# Editing a minibinder against an EthD domain-containing protein

The target is an EthD domain-containing protein from Alphaproteobacteria.

Target sequence: MIKLIYALRRRNDFSLQAFHERWLVHGRLVTEVAAAIRASDYFQSHTIDAPVNVQLAAMRGITAPPFDGVAEIWWTSLDELMIGAASREGQAAYARLLEDERQFIDLANSSIFLTEEHTIFGNRGRR

Starting minibinder: DEERREVAAYFDRMGRQIRRHFLRQLRERKRRGDPEGVRQVRRQYRRLMQQFRRARRRALAEFD

Computed backbone of the complex, before any changes:
């Protein structure tokens, strides 16, 4: 299985709360087009606006600002991702997704990349 | 049919983008005088193209 990580920064006209609410709406679109892109799972992690975040970064000398959230999209394989992306329905789906993302995401300051997950400990089921 | 051709064209465009990226990476490693880096980039490119060709074949086979 492979996982796409999408680390998001909000547009400057959104509060963190407004961004998270808007992102849940976007999540409905992702659900609608999931079959067209052949995605098996989708998750959103919403950054918590907590004072401890400052301490966690400071202890490590981290100066980069935190992202406002992280999306995960899973596929059973890289082949499935590419086949979906190349299909007529998948191309249309990705165009709709990108157009919606432009409405609330600061794309230039966000980051997107594929990963392979390695379990170090814990019991996170695979579907 | 037309949809099959569209899928093939998509893969052909992606393949050209991958090739351009590989050539840029190769030039950067050579500029830095990094022969091990050159070998690593070539190995990565071969693996990526193998995966790409397999996905292309599978995608087109769905029209058969």

Every structure and outcome here is computed, and none comes from a binding measurement.

## 1. I18G

I18 sits in the binder's first helix and has no lasting contact with the target. The short version for I18G: likely better binding.

G18 makes no lasting contact either, so the contacts don't explain the gain. Glycine usually destabilizes a helix, which makes this a poor rule to copy elsewhere. The I18G design becomes the baseline.

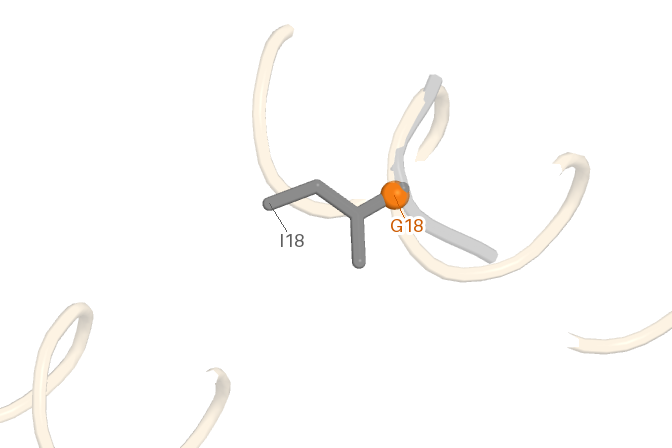
Close-up of I18G, with the old side chain gray and the new one orange; target residues would be blue, but none is near enough to draw. These views use one predicted model apiece and draw its polar contacts as dashes; a bond that most other predictions lack is treated as absent in the text.

## 2. A8N/Y10F

Both edits fall in the first helix. A8 is clear of the target, while Y10 rests against the target's A85, A86 and Q91. This variant shows a predicted loss in affinity.

F10 keeps A85 and A86 but lets go of Q91, and the binder's A55 loses the target's D79. N8 stays out of contact. Removing the tyrosine hydroxyl may shorten the side chain's reach, but asparagine is also a poorer helix former than alanine, so either edit could be responsible. Neither is kept.

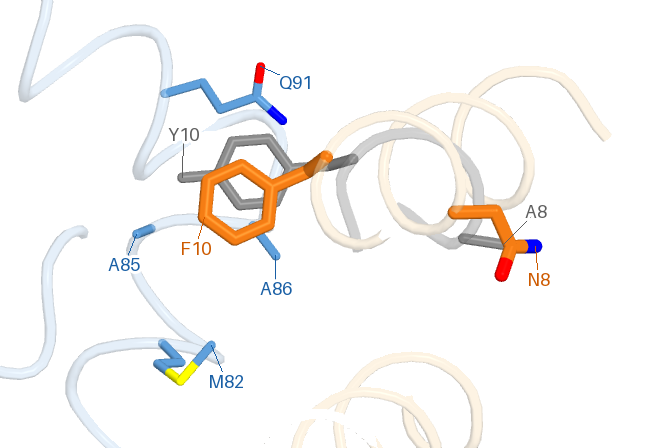
Close-up of Y10F and A8N with target residues M82, A85, A86 and Q91.

## 3. Q51S

Q51, in the second helix, grazes the target's L78, D79 and M82. Predicted affinity after Q51S turns out about the same.

The shorter serine still brushes D79 and M82, suggesting that glutamine's extra length adds little. The baseline keeps Q51.

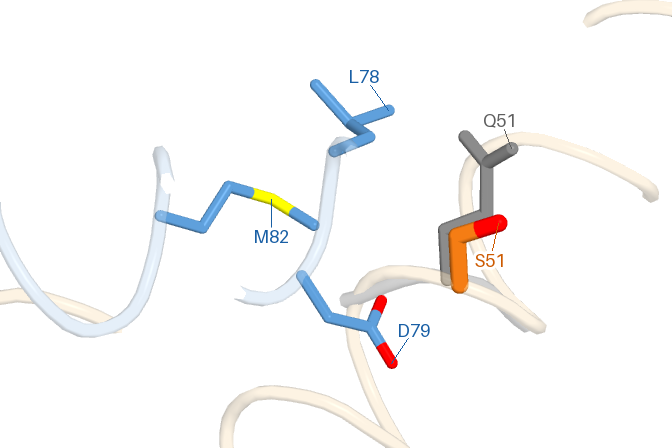
Close-up of Q51S with target residues L78, D79 and M82.

## 4. M14L/Q51S

The same serine is paired with an edit at M14, a first-helix residue with no persistent target contact. Per the model, M14L/Q51S probably impairs recognition of the target.

L14 just reaches the target's M82, and S51 brushes L78, D79 and M82 as glutamine did. Since Q51S alone was neutral, M14L is the likelier cause. Branched leucine may fit less easily than flexible methionine. The pair is dropped.

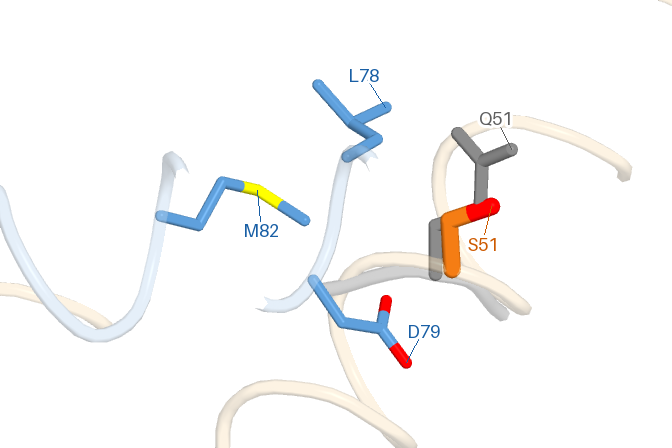
Close-up of Q51S with target residues L78, D79 and M82.

## 5. F63L

F63 lies at the end of the second helix and does not engage the target. For the F63L variant, predicted affinity stays level with the baseline.

Leucine makes no contact either, consistent with a position that contributes little to binding. F63 stays.

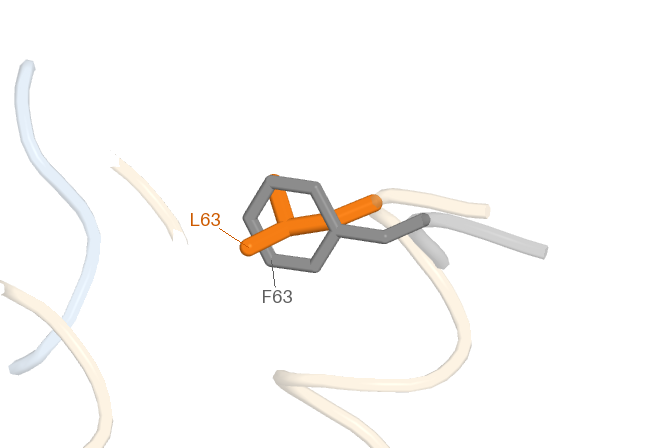
Close-up of F63L, with no target residue near enough to draw.

## 6. F11H/F52W

F11, in the first helix, sits against the target's M82 and A86. F52, in the second, touches M82 lightly. The verdict on F11H/F52W: probably a far worse binder.

The model cannot place this variant on the target with confidence, so there are no new contacts to read. Polar histidine may suit the hydrophobic patch poorly, or tryptophan may crowd it, and this variant cannot separate the two. Both edits are discarded.

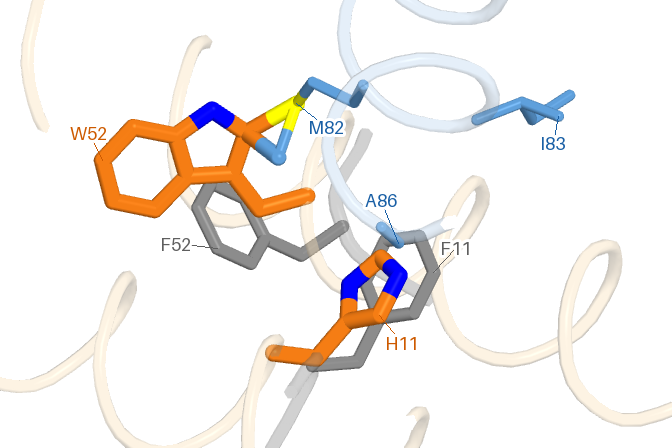
Close-up of F11H and F52W with target residues M82, I83 and A86.

## 7. F11M/Q51L

These edits replace F11, which meets the target's M82 and A86, and Q51, which skims L78, D79 and M82. In short, binding is likely worse.

M11 holds A86 but loses M82, while L51 settles against L78. A flexible chain may cover M82 less well than a flat aromatic ring, although leucine at 51 could share the blame. The baseline is unchanged.

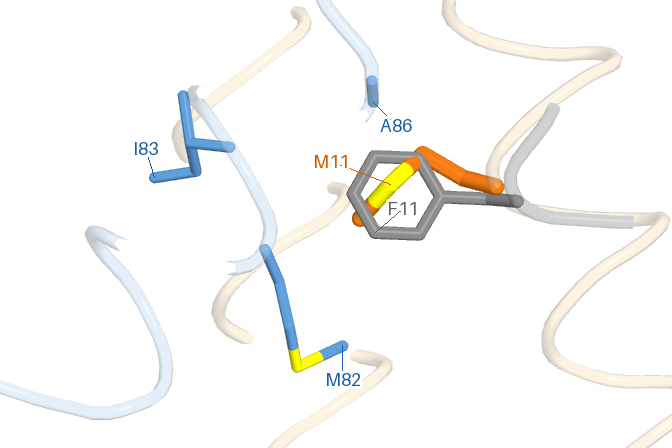
Close-up of F11M with target residues M82, I83 and A86.

## 8. R54K/E62Y

Both old residues form salt bridges from the second helix: R54 with the target's D79, and E62 with the target's R38. Modelled against the target, the variant suffers a large loss in affinity.

No reliable bound arrangement emerges. Lysine keeps the positive charge but lacks arginine's broad hydrogen-bonding tip, and tyrosine removes a negative charge altogether. Either change could matter, and neither is carried forward.

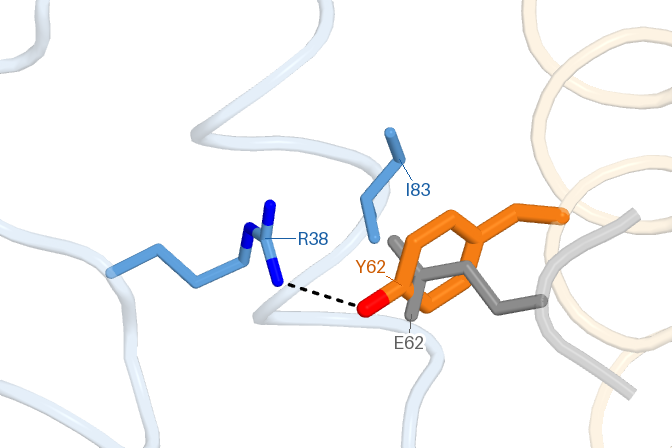
Close-up of E62Y with target residues R38 and I83.

## 9. Y10K

Position 10 now changes on its own, giving up the ring that lies against the target's A85, A86 and Q91. Computed affinity following Y10K is lower.

Lysine reaches A86 and Q91 but loses A85. A narrow, charged side chain is probably a poor cover for a surface built largely from alanines. The baseline keeps Y10.

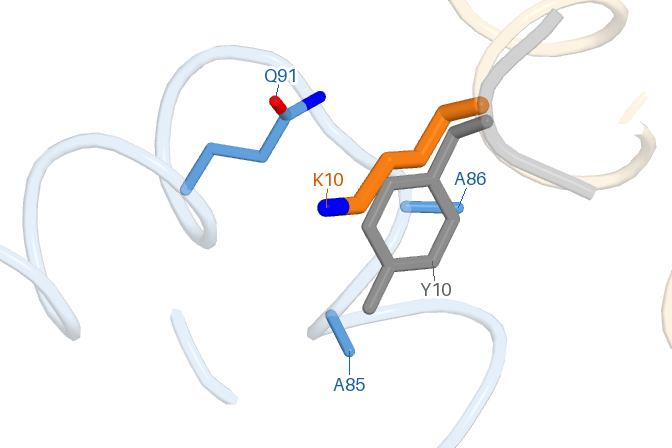
Close-up of Y10K with target residues A85, A86 and Q91.

## 10. L48F

L48 is in the second helix and has no regular target contact in this baseline. According to the model, L48F probably leaves recognition intact.

The larger ring also fails to engage the target, which may be why little changes. The edit is not adopted.

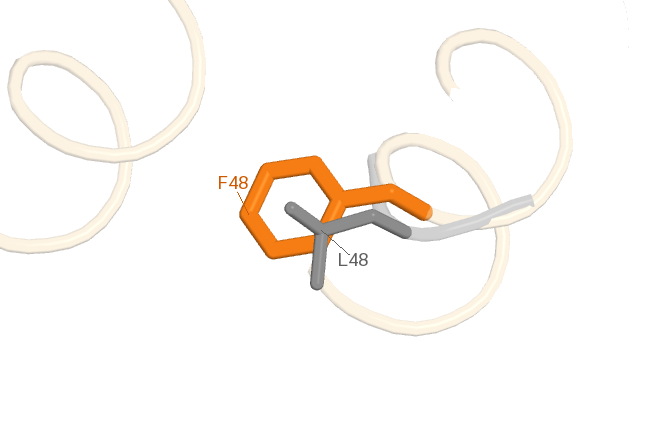
Close-up of L48F, with no target residue near enough to draw.

## 11. Y10W/Q51S

Y10 covers the target's A85, A86 and Q91, and Q51 lightly touches L78, D79 and M82. For Y10W/Q51S, predicted affinity rises far above the baseline.

W10 keeps tyrosine's partners, extends to the target's M82 and donates a hydrogen bond to the backbone of A85. S51 makes the same light contacts as glutamine. Elsewhere, the binder's E62 loses its salt bridge to the target's R38, so that pair appears dispensable here.

Because Q51S alone was neutral on this baseline, tryptophan probably supplies most of the gain. Its broad double ring spans more of the patch than tyrosine, whereas phenylalanine and lysine each covered less. The new baseline is Y10W/I18G/Q51S.

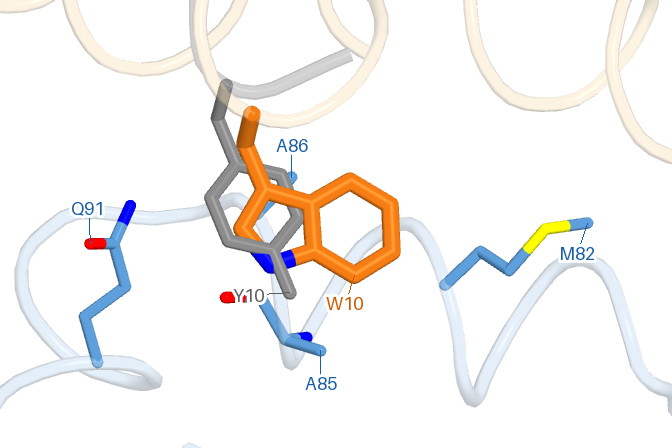
Close-up of Y10W with target residues M82, A85, A86 and Q91.

## 12. R32A/Q44N

R32 in the first helix and Q44 in the second both lack lasting target contacts. The call on R32A/Q44N: probably a neutral change.

Neither replacement engages the target. The hydrogen bond from the binder's W10 to the target's A85 disappears at no evident cost, hinting that tryptophan's packing matters more than that bond. The edits are left out.

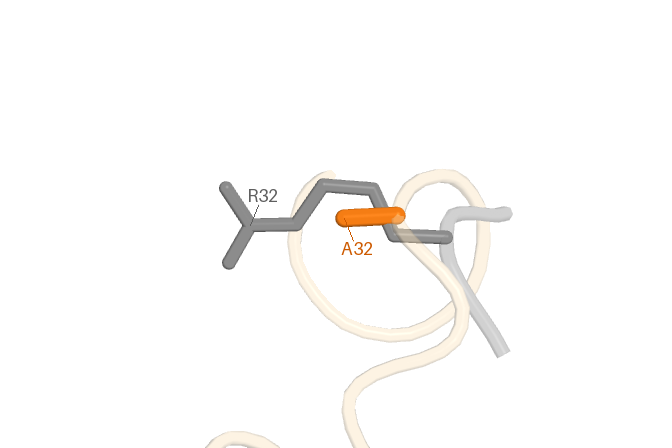
Close-up of R32A, with no target residue near enough to draw.

## 13. E3H

E3, near the start of the first helix, lies against the target's R88 but is also close to the like-charged E89. The upshot for E3H: likely worse binding.

H3 still touches R88 and removes the like-charge pairing, and the binder's R47 gains a salt bridge to the target's E116. Those changes look helpful, so the contacts alone don't explain the loss. Perhaps glutamate's attraction to R88 outweighs its repulsion from E89. E3 stays.

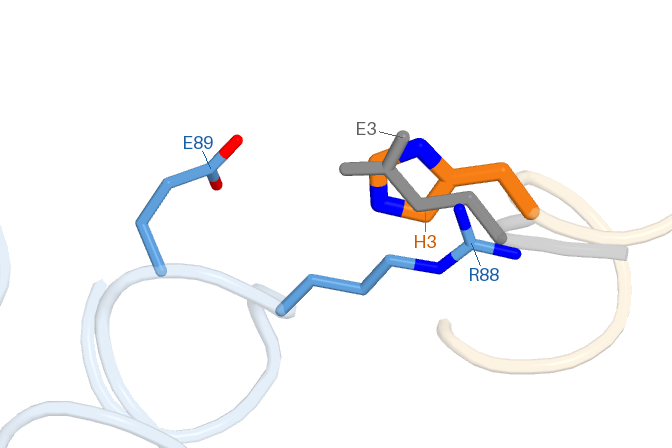
Close-up of E3H with target residues R88 and E89.

## 14. R19Y

R19 is a first-helix residue with no sustained contact with the target. The R19Y variant shows essentially no change in predicted affinity.

Y19 also stays clear. The binder's A55 picks up the target's I83, while W10 again loses its hydrogen bond to the target's A85. These shifts seem to be minor or to offset each other, and the baseline keeps R19.

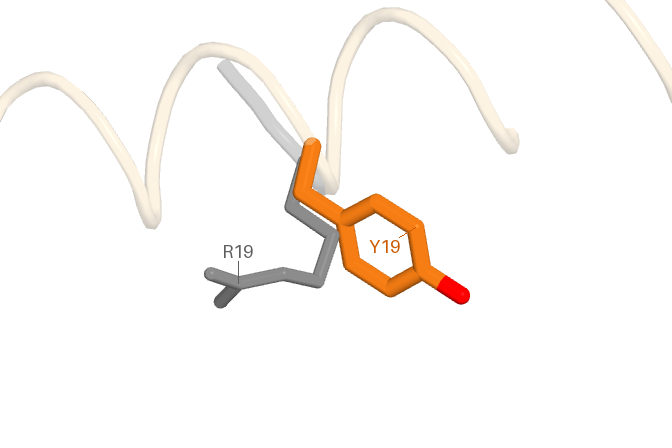
Close-up of R19Y, with no target residue near enough to draw.

## 15. Q50A

Q50 neighbors S51 in the second helix but does not itself engage the target. Expected affinity after Q50A is about unchanged.

Alanine makes no contact either, so trimming this side chain probably takes nothing from the interface. The edit is not kept.

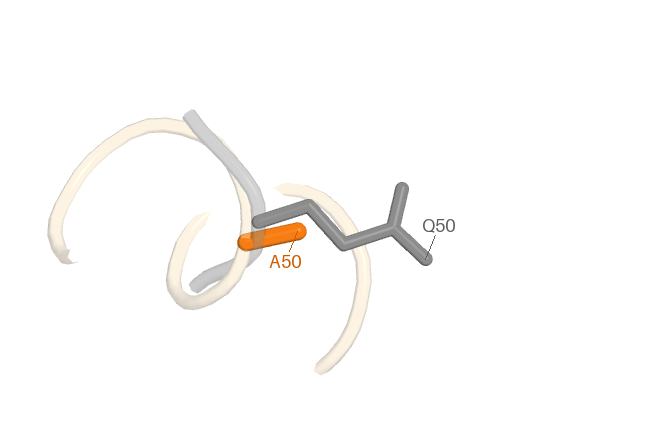
Close-up of Q50A, with no target residue near enough to draw.

## 16. L48F

This edit returns on a baseline containing W10 and S51, where L48 now grazes the target's L78. Per the model, L48F probably enhances recognition of the target.

F48 lightly touches both L78 and M82. Nearby, the binder's S51 now rests against the target's L78 and hydrogen-bonds to D79, and R47 forms a salt bridge with the target's E116. The binder's R58 gives up its bridge to D79.

The ring's own contacts are light, so it may work by helping the second helix seat differently. The same edit was neutral in variant 10, when position 48 was out of contact, which shows how an edit's value can depend on the rest of the design. L48F joins the baseline.

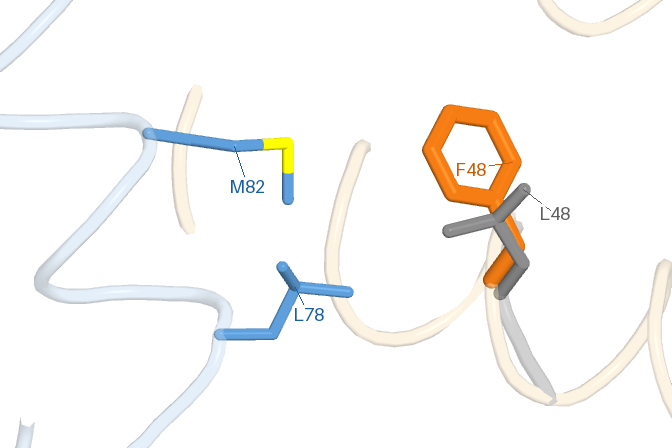
Close-up of L48F with target residues L78 and M82.

## 17. F52W

In this baseline, F52 sits against the target's M82. With F52W, predicted affinity holds roughly level.

W52 keeps that contact and adds no other, while the binder's W10 loses the target's Q91. Either aromatic ring seems acceptable at 52. This points toward F11H as the trouble in variant 6, though the baseline has changed since then. F52 is retained.

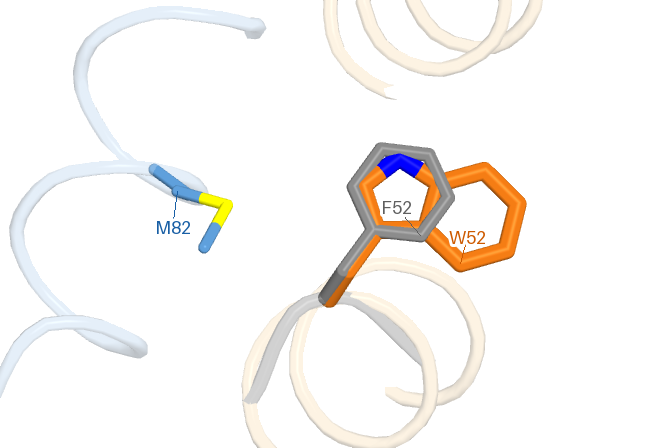
Close-up of F52W with target residue M82.

## 18. R54H

R54 both lies against the target's D79 and forms a salt bridge with it. The reading on R54H: probably a worse binder.

H54 still touches D79, but the salt bridge is gone. The binder's S51 also loses its hydrogen bond to D79, and A55 loses the target's I83. R58 regains a bridge to D79, apparently without making up the difference.

Histidine is shorter than arginine and mostly uncharged at neutral pH, so it is probably a weaker partner for aspartate. Lysine also did poorly here, though alongside another edit. R54 stays.

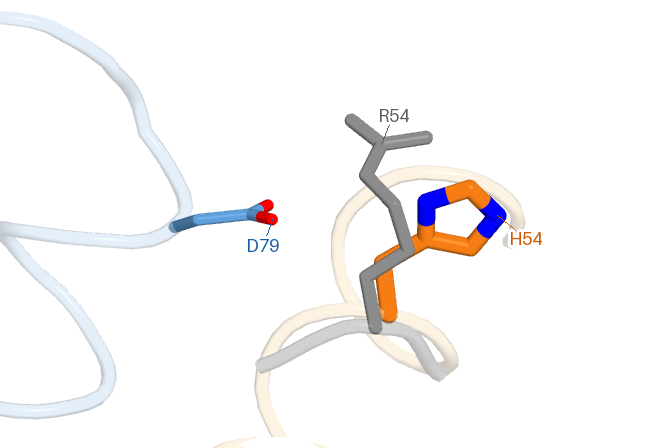
Close-up of R54H with target residue D79.

## The final design and what the target wants

The best design is variant 16, which carries Y10W/I18G/L48F/Q51S. It is predicted to bind far better than the starting design, and its interface is modelled with confidence.

Final sequence: DEERREVAAWFDRMGRQGRRHFLRQLRERKRRGDPEGVRQVRRQYRRFMQSFRRARRRALAEFD

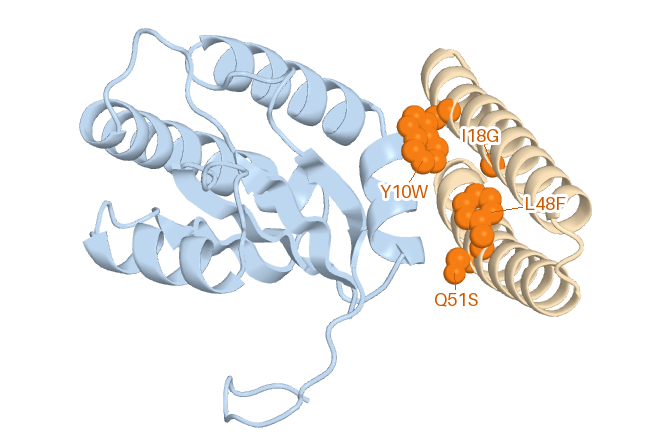
The whole final complex, with the target pale blue, the binder pale orange and the side chains that differ from the start shown as orange spheres.

The predictions favor broad aromatic cover over the target's M82, A85 and A86. Tryptophan is the best residue tried at binder position 10, where it also reaches Q91. Phenylalanine is favored at 11, and either phenylalanine or tryptophan serves at 52. The binder's smaller V7 meets A86, and A55 and A59 lie against I83, though none of these was varied.

Around the target's L78 and D79, the predictions favor arginine at binder position 54 for its salt bridge. With W10 and S51 in place, they also favor phenylalanine at 48, which lets the serine pick up a hydrogen bond to D79.

Complementary charges line the edges. The binder's E3 and E6 face the target's R88, R58 pairs with E80, and R47 pairs with E116. Of these binder residues only E3 was edited, and glutamate is preferred to histidine there.

The modelled results argue against lysine at 10, histidine at 3 or 54 and probably leucine at 14. They also warn against giving up the phenylalanine at 11, although that evidence comes from paired edits. Changes at positions with no target contact mostly leave predicted binding alone, with I18G as the unexplained exception.